The target was the antitoxin HicB from Chromatiales, possibly a single domain of the protein.

Target sequence: MNVNCYIYQITWSPEDDAYLGRCVEFPALSWLASTPEEALLGIRQVIADVIADLEINAESIPEPVDKKHYCKAA

Starting nanobody, numbered sequentially along the chain: QVQLVESGGGLVQPGGRLRLSCAASGFTGRILLEQWYRQSPGTERELVAAIFSSTGRTDYGDSVKGRFTISRDNAKTTVYLEMNSLKPEDTATYYCSASDLYDQYWGRGTQVTVSS

All structures and binding effects described here were predicted by computation, and none was measured in a laboratory.

## Round 1: Tyr102Phe

Tyr102Phe, in the binder's CDR3, left predicted binding unchanged. The tyrosine only grazed Ala28 in a target loop, and the phenylalanine did the same, so the hydroxyl group apparently contributed little. The starting design remained the parent, the best design so far on which the next edit was made.

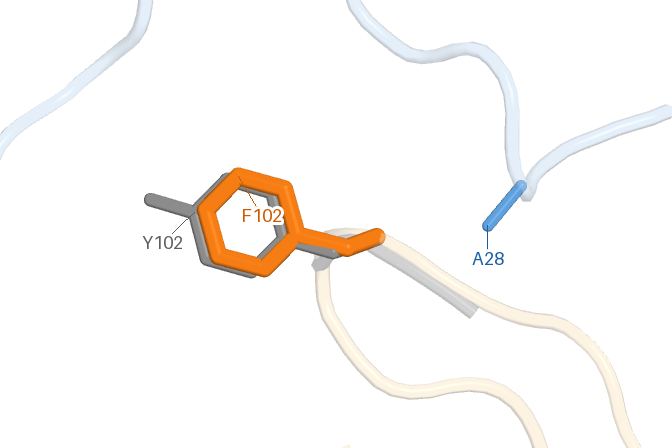
Tyr102Phe beside target Ala28, with the old side chain in gray, the new one in orange and the target's residues in blue. These views use one predicted model apiece and draw its polar contacts as dashes; a bond that most other predictions lack is treated as absent in the text.

## Round 2: Arg30His and Asp100Leu

Arg30His in CDR1 and Asp100Leu in CDR3 were together predicted to be neutral, and neither was kept. Arg30 had formed salt bridges with target Asp53 and Glu59 and rested against Asn57. Histidine instead hydrogen-bonded to Asp53 and Asn57 and packed against Asp53 and Glu59. Leu100 only brushed target Ala28 and Leu29, while the binder's Leu32 and Tyr102 picked up new packing. These gains may have offset the lost salt bridges.

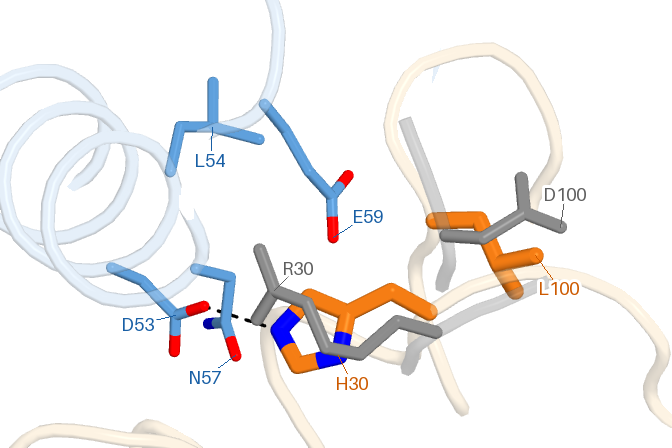
Arg30His and Asp100Leu, with target Asp53, Leu54, Asn57 and Glu59.

## Round 3: Gln104Ile

With Gln104Ile in CDR3, the design scored about level with the parent. Both side chains made only glancing contact with target Ala28, so the more hydrophobic one seemed to find nothing extra to bury. Glutamine stayed.

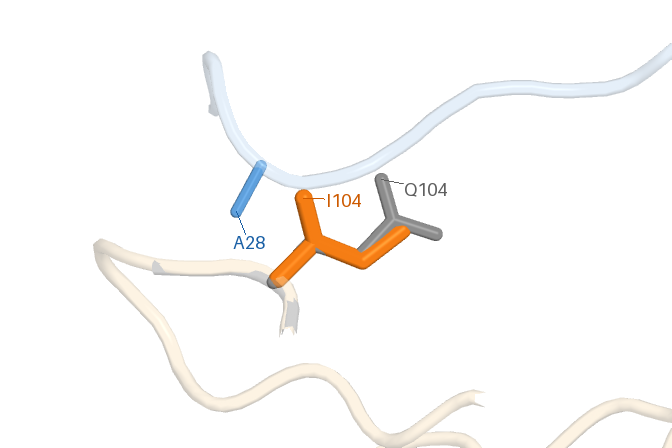
Gln104Ile near target Ala28.

## Round 4: Phe52Met and Ser54Leu

The CDR2 edits Phe52Met and Ser54Leu gave a better predicted binder, which became the parent. Both positions faced a target helix. Phe52 had packed against Val46 and Asp49, and in this model methionine lay against Asp49. Ser54 had hydrogen-bonded to target Asp53 and Asn57, whereas leucine packed against Asp53 and Ile56. A more flexible side chain at 52 or the nonpolar contact at 54 could have helped, but this round could not separate them.

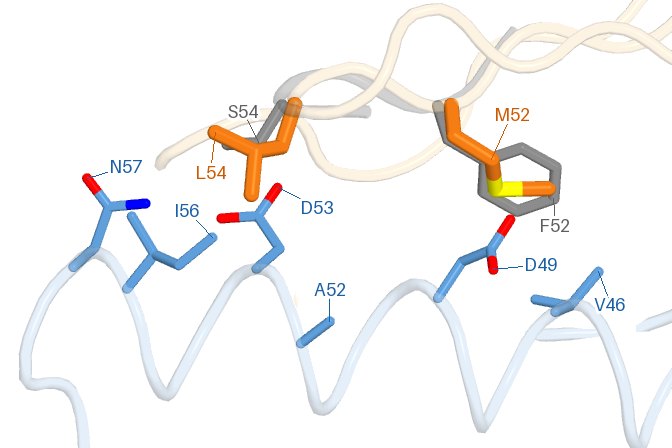
Phe52Met and Ser54Leu, with target Val46, Asp49, Asp53, Ile56 and Asn57.

## Round 5: Arg30Lys and Arg57Lys

Combining Arg30Lys with Arg57Lys in CDR2 sharply reduced predicted binding, and the parent stood. Arg30 had paired with target Asp53 and Glu59, while Arg57 had formed a salt bridge with Asp49 and packed against Gln45. The variant could not be placed reliably on the target. Lysine preserves the charge but is shorter and lacks arginine's flat, branched set of hydrogen-bond donors, so charge alone was probably insufficient at one or both sites.

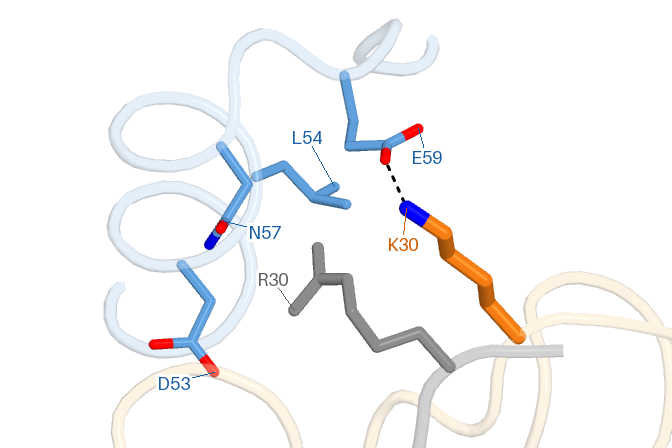
Arg30Lys, with target Asp53, Asn57 and Glu59.

## Round 6: Arg30Gly and Ser99Phe

Arg30Gly together with Ser99Phe in CDR3 scored far below the parent and was discarded. No dependable binding arrangement emerged. Glycine had no side chain to reach target Asp53 and Glu59, and phenylalanine could not reproduce the hydrogen bond from Ser99 to the backbone of target Ala28. Either loss might have been responsible.

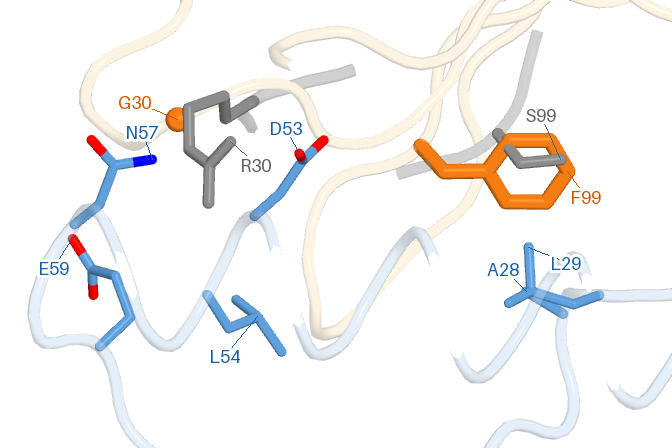
Arg30Gly and Ser99Phe, with target Ala28, Leu29, Asp53 and Glu59.

## Round 7: Arg30Glu

On its own, Arg30Glu was predicted to be strongly deleterious. The model no longer settled on a convincing complex. A negative charge had replaced the positive partner of target Asp53 and Glu59, plausibly turning attraction into repulsion. Given the earlier tolerance of histidine, this acidic patch appeared to favor a side chain that could donate hydrogen bonds. Arg30 was retained.

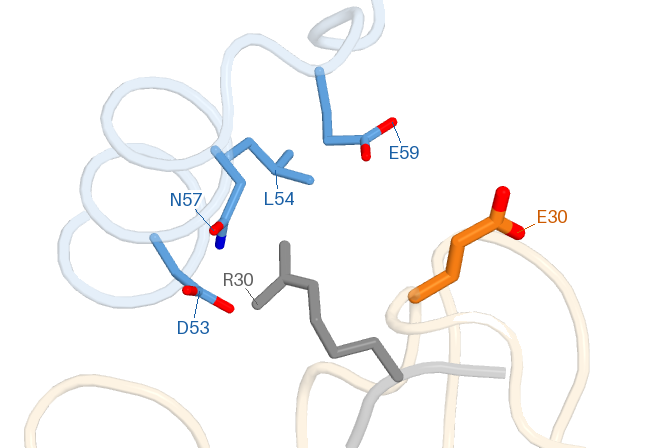
Arg30Glu beside target Asp53, Asn57 and Glu59.

## Round 8: Arg30Gly and Arg57Met

Predicted affinity was much lower with Arg30Gly and Arg57Met, and both were dropped. The binder's placement became uncertain. Methionine could in principle mimic the hydrocarbon stem of Arg57 against target Gln45 and Asp49, but it could not form the salt bridge. With Arg30 also gone, the binder had lost its positive partners for Asp49, Asp53 and Glu59 at once.

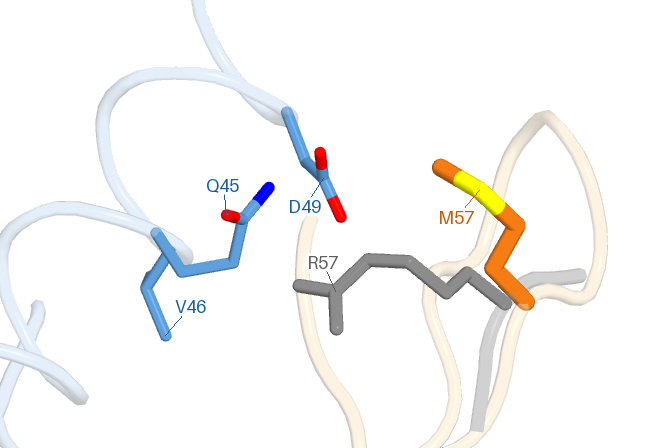
Arg57Met, with the variant laid onto the earlier design's pose, near target Gln45, Val46 and Asp49.

## Round 9: Ala50Ser

Ala50Ser in CDR2 produced a far poorer predicted binder, so alanine stayed. Its methyl group had packed against Trp31 on a target strand, and with serine there was no trustworthy model of the complex. The likely cost was burying a hydroxyl group against the aromatic ring without a good hydrogen-bond partner.

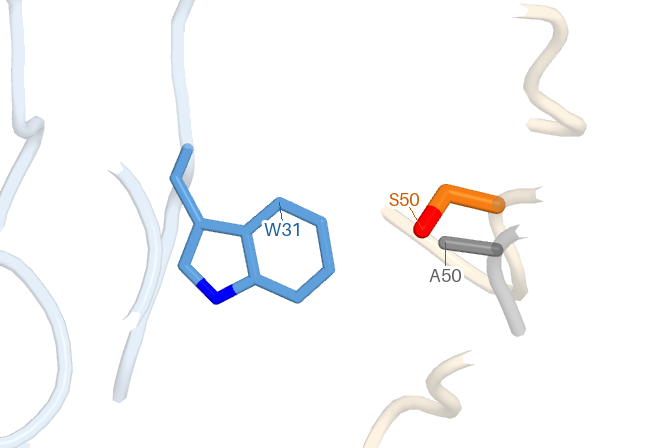
Ala50Ser next to target Trp31.

## Round 10: Arg57Gln

The single edit Arg57Gln greatly reduced predicted binding and was not kept. Here too the binder found no well-defined position. Glutamine can donate hydrogen bonds, but it is shorter and neutral, so it could not replace the salt bridge to target Asp49. This result isolated the importance of Arg57 and was consistent with the paired edits that put lysine or methionine there.

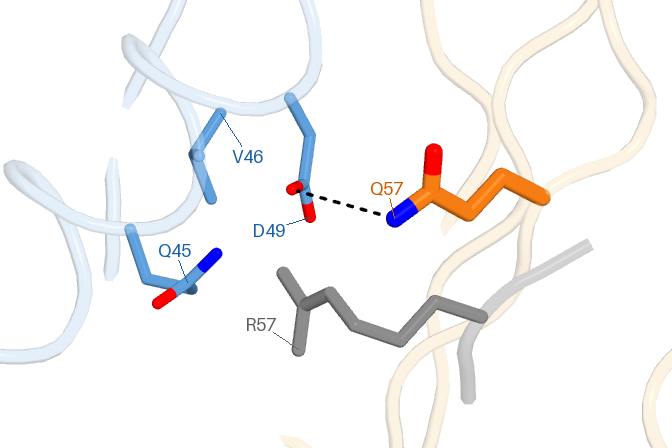
Arg57Gln, with target Gln45, Val46 and Asp49.

## Round 11: Asp103Gly

Asp103Gly in CDR3 improved predicted binding and was carried forward. Aspartate and glycine alike only skimmed target Ala28, and some packing by the binder's Glu44 and Arg57 was lost, so the contacts did not explain the gain. Removing a negative charge may have suited this acidic target, or glycine may have let the loop turn more easily.

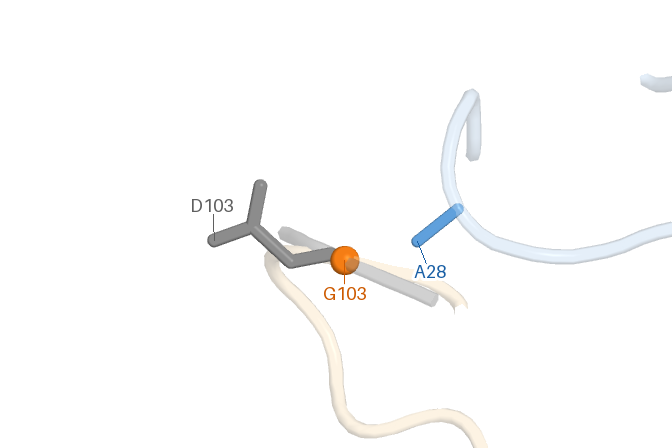
Asp103Gly near target Ala28.

## Round 12: Met52Phe and Gln104Arg

The variant carrying Met52Phe and Gln104Arg scored far below the parent and was set aside. In this parent, Met52 packed against target Val46 and Asp49, and Gln104 hydrogen-bonded to target Ser30. The replacements kept those contacts. Elsewhere the packing shifted: binder Leu33 left target Leu29 and binder Asp59 left Trp31, while binder Gln35 moved against Trp31. The larger side chains may have disturbed the fit, though neither could be blamed individually.

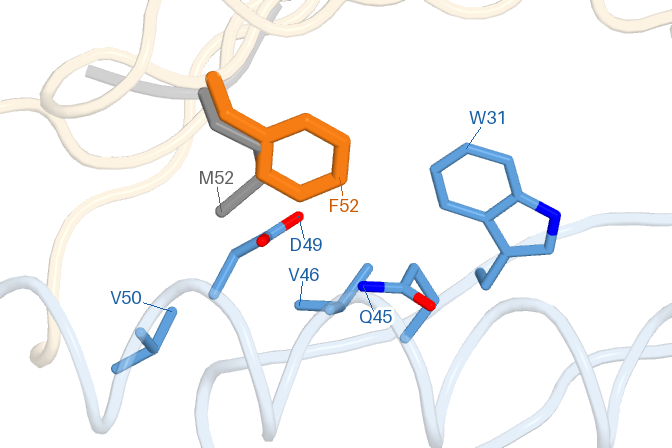
Met52Phe, with target Trp31, Val46, Asp49 and Val50.

## Round 13: Ser99Ile

Ser99Ile was predicted to be highly deleterious, and serine stayed. The variant yielded no credible bound structure. Isoleucine removed the hydroxyl group that bonded to the backbone of target Ala28 and added branched bulk. Like the earlier phenylalanine variant, it suggested that this position needed a small, polar side chain.

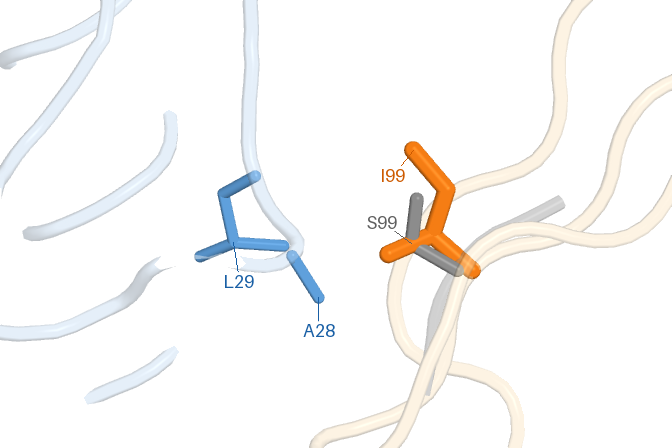
Ser99Ile beside target Ala28 and Leu29.

## Round 14: Asp100Lys

With Asp100Lys, predicted affinity was far lower, and the parent was unchanged. Both residues made only marginal contact with target Ala28 and Leu29, which left the drop unexplained. Leucine had been tolerated here alongside Arg30His, so the aspartate did not seem indispensable. Adding positive charge was evidently no general recipe, even against an acidic target.

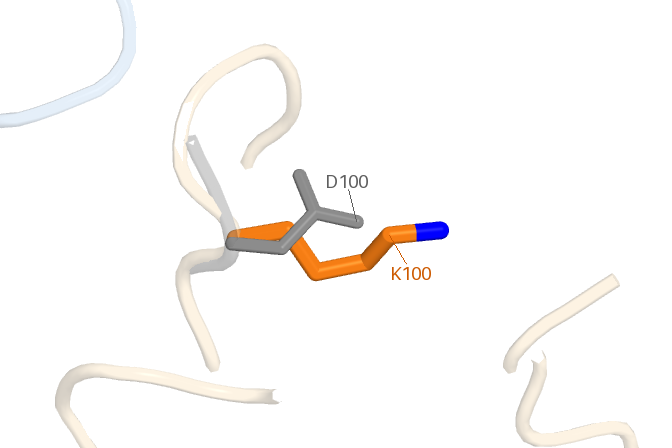
Asp100Lys, with no target residue close enough to be drawn.

## Round 15: Thr55Ile

Thr55Ile in CDR2 scored above the parent and replaced it. Threonine had made no steady contact with the target, whereas isoleucine packed against Asp49 on the helix. An unfavorable approach between binder Asp62 and target Glu38 also disappeared. Isoleucine kept threonine's branched shape while offering more nonpolar surface, which probably extended the fit along the helix.

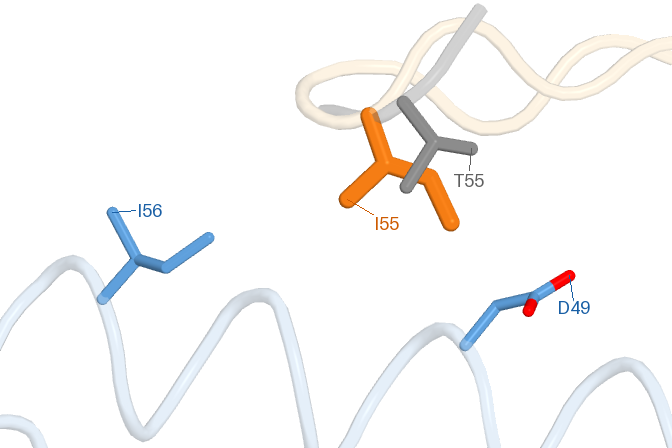
Thr55Ile, with target Asp49 and Ile56.

## Round 16: Leu54Gly

Predicted affinity was higher with Leu54Gly, and this design became the parent. Leucine's packing against target Asp53 and Ile56 gave way to a hydrogen bond from the glycine backbone to Asp53, like the one the original serine's backbone had made. Binder Ile55 now also reached Asp53, and Gln104 packed against target Ala28, although Glu44 lost a backbone hydrogen bond to target Asp17. Removing the side chain may have let CDR2 sit closer to the helix.

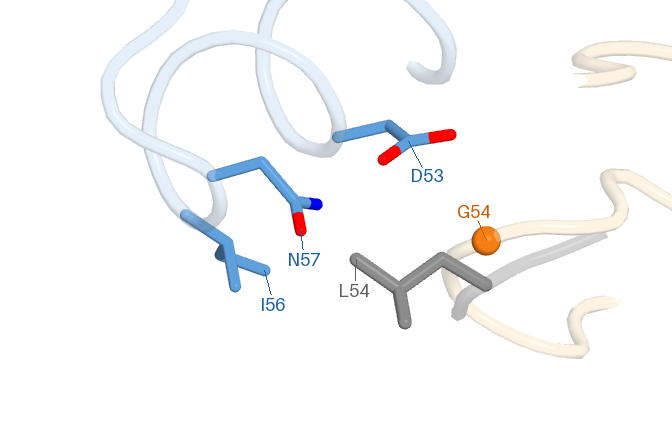
Leu54Gly, with target Asp53, Ile56 and Asn57.

## Round 17: Gly54Asp and Gly103Pro

Gly54Asp paired with Gly103Pro made a much poorer predicted binder, and both glycines stayed. The complex could not be modelled with confidence. Aspartate put a negative charge where Gly54 had bonded to target Asp53, while proline restricted the CDR3 backbone near target Ala28. Repulsion, loop strain or both could have caused the drop.

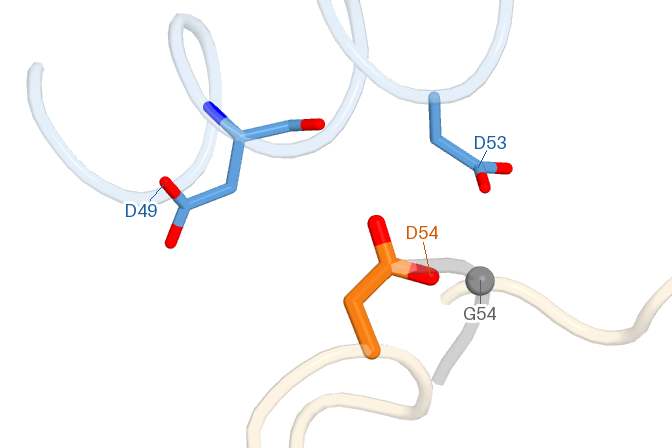
Gly54Asp near target Asp49 and Asp53.

## Round 18: Gln104Glu

Gln104Glu left predicted binding essentially unchanged and was not adopted. Glutamate, nearly identical in shape, still packed against target Ala28 and hydrogen-bonded to Ser30. Binder Gln35 lost its hydrogen bond to the Ser30 backbone with little apparent net cost. Having accepted isoleucine earlier, position 104 seemed fairly permissive.

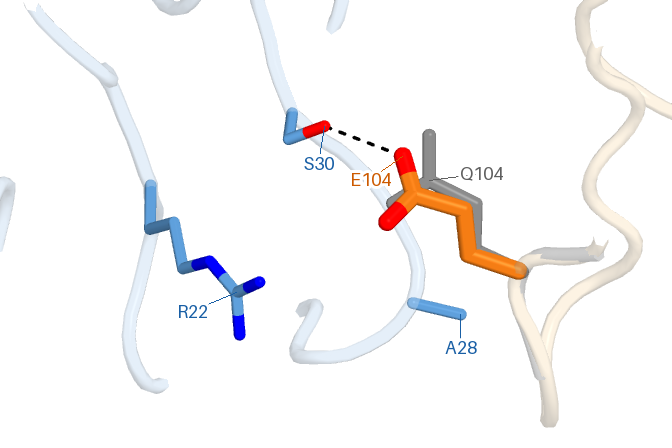
Gln104Glu, with target Arg22, Ala28 and Ser30.

## Round 19: Met52Phe

Met52Phe alone reduced predicted binding, so methionine was retained. Both residues packed against target Val46 and Asp49. With phenylalanine, binder Ile55 gained contact with target Ala52, but Gln35 lost its bond to the backbone of target Ser30. The flexible methionine probably fitted the helix better than a rigid ring did. This suggested that Phe52Met had contributed in round 4, and that its reversal accounted for part of the drop in round 12.

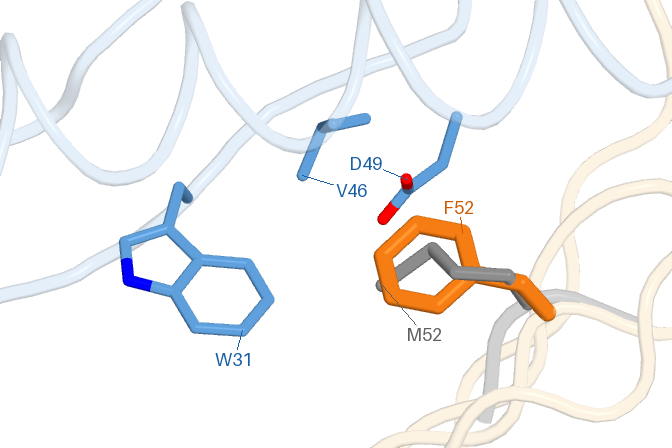
Met52Phe, with target Trp31, Val46 and Asp49.

## What the predictions favored

The best design overall came from round 16 and carried Phe52Met, Ser54Gly, Thr55Ile and Asp103Gly. It was a far better predicted binder than the starting nanobody, and its interface was modelled with confidence.

Final sequence: QVQLVESGGGLVQPGGRLRLSCAASGFTGRILLEQWYRQSPGTERELVAAIMSGIGRTDYGDSVKGRFTISRDNAKTTVYLEMNSLKPEDTATYYCSASDLYGQYWGRGTQVTVSS

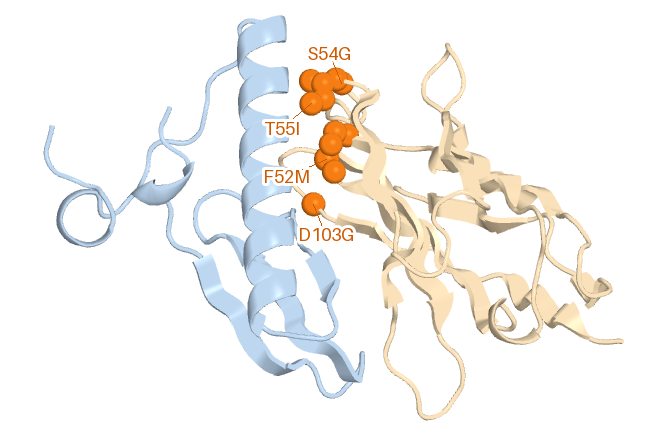
The final complex, with the target in pale blue, the binder in pale orange and the side chains that differ from the start as orange spheres.

Against the target's acidic helix and the loop after it, the predictions favored arginine at binder position 57 for Asp49 and at position 30 for Asp53 and Glu59. Histidine at 30 was tolerated in a paired edit. Along the same helix, they favored flexible methionine at 52, glycine at 54 with its backbone bonded to Asp53, and nonpolar isoleucine at 55.

Target Trp31 was best served by the small, nonpolar Ala50, with binder Leu47 and Asp59 also packed against it. At the target's Ala28 loop, the predictions favored the hydrogen-bonding Ser99 and glycine at 103, while 102 and 104 allowed some variation. Other modelled contacts went untested by edits, including binder Leu101 on target Phe26, binder Tyr37 on target Leu32, and the salt bridge from binder Arg45 to target Asp16.

The predictions argued against an acid at 30, loss of the arginine at 57, a hydroxyl at 50, a phenylalanine at 52, hydrophobic bulk at 99 and lysine at 100. Overall, they favored well-placed arginines for the target's carboxylates, surrounded by side chains small or flexible enough to let the loops fit closely.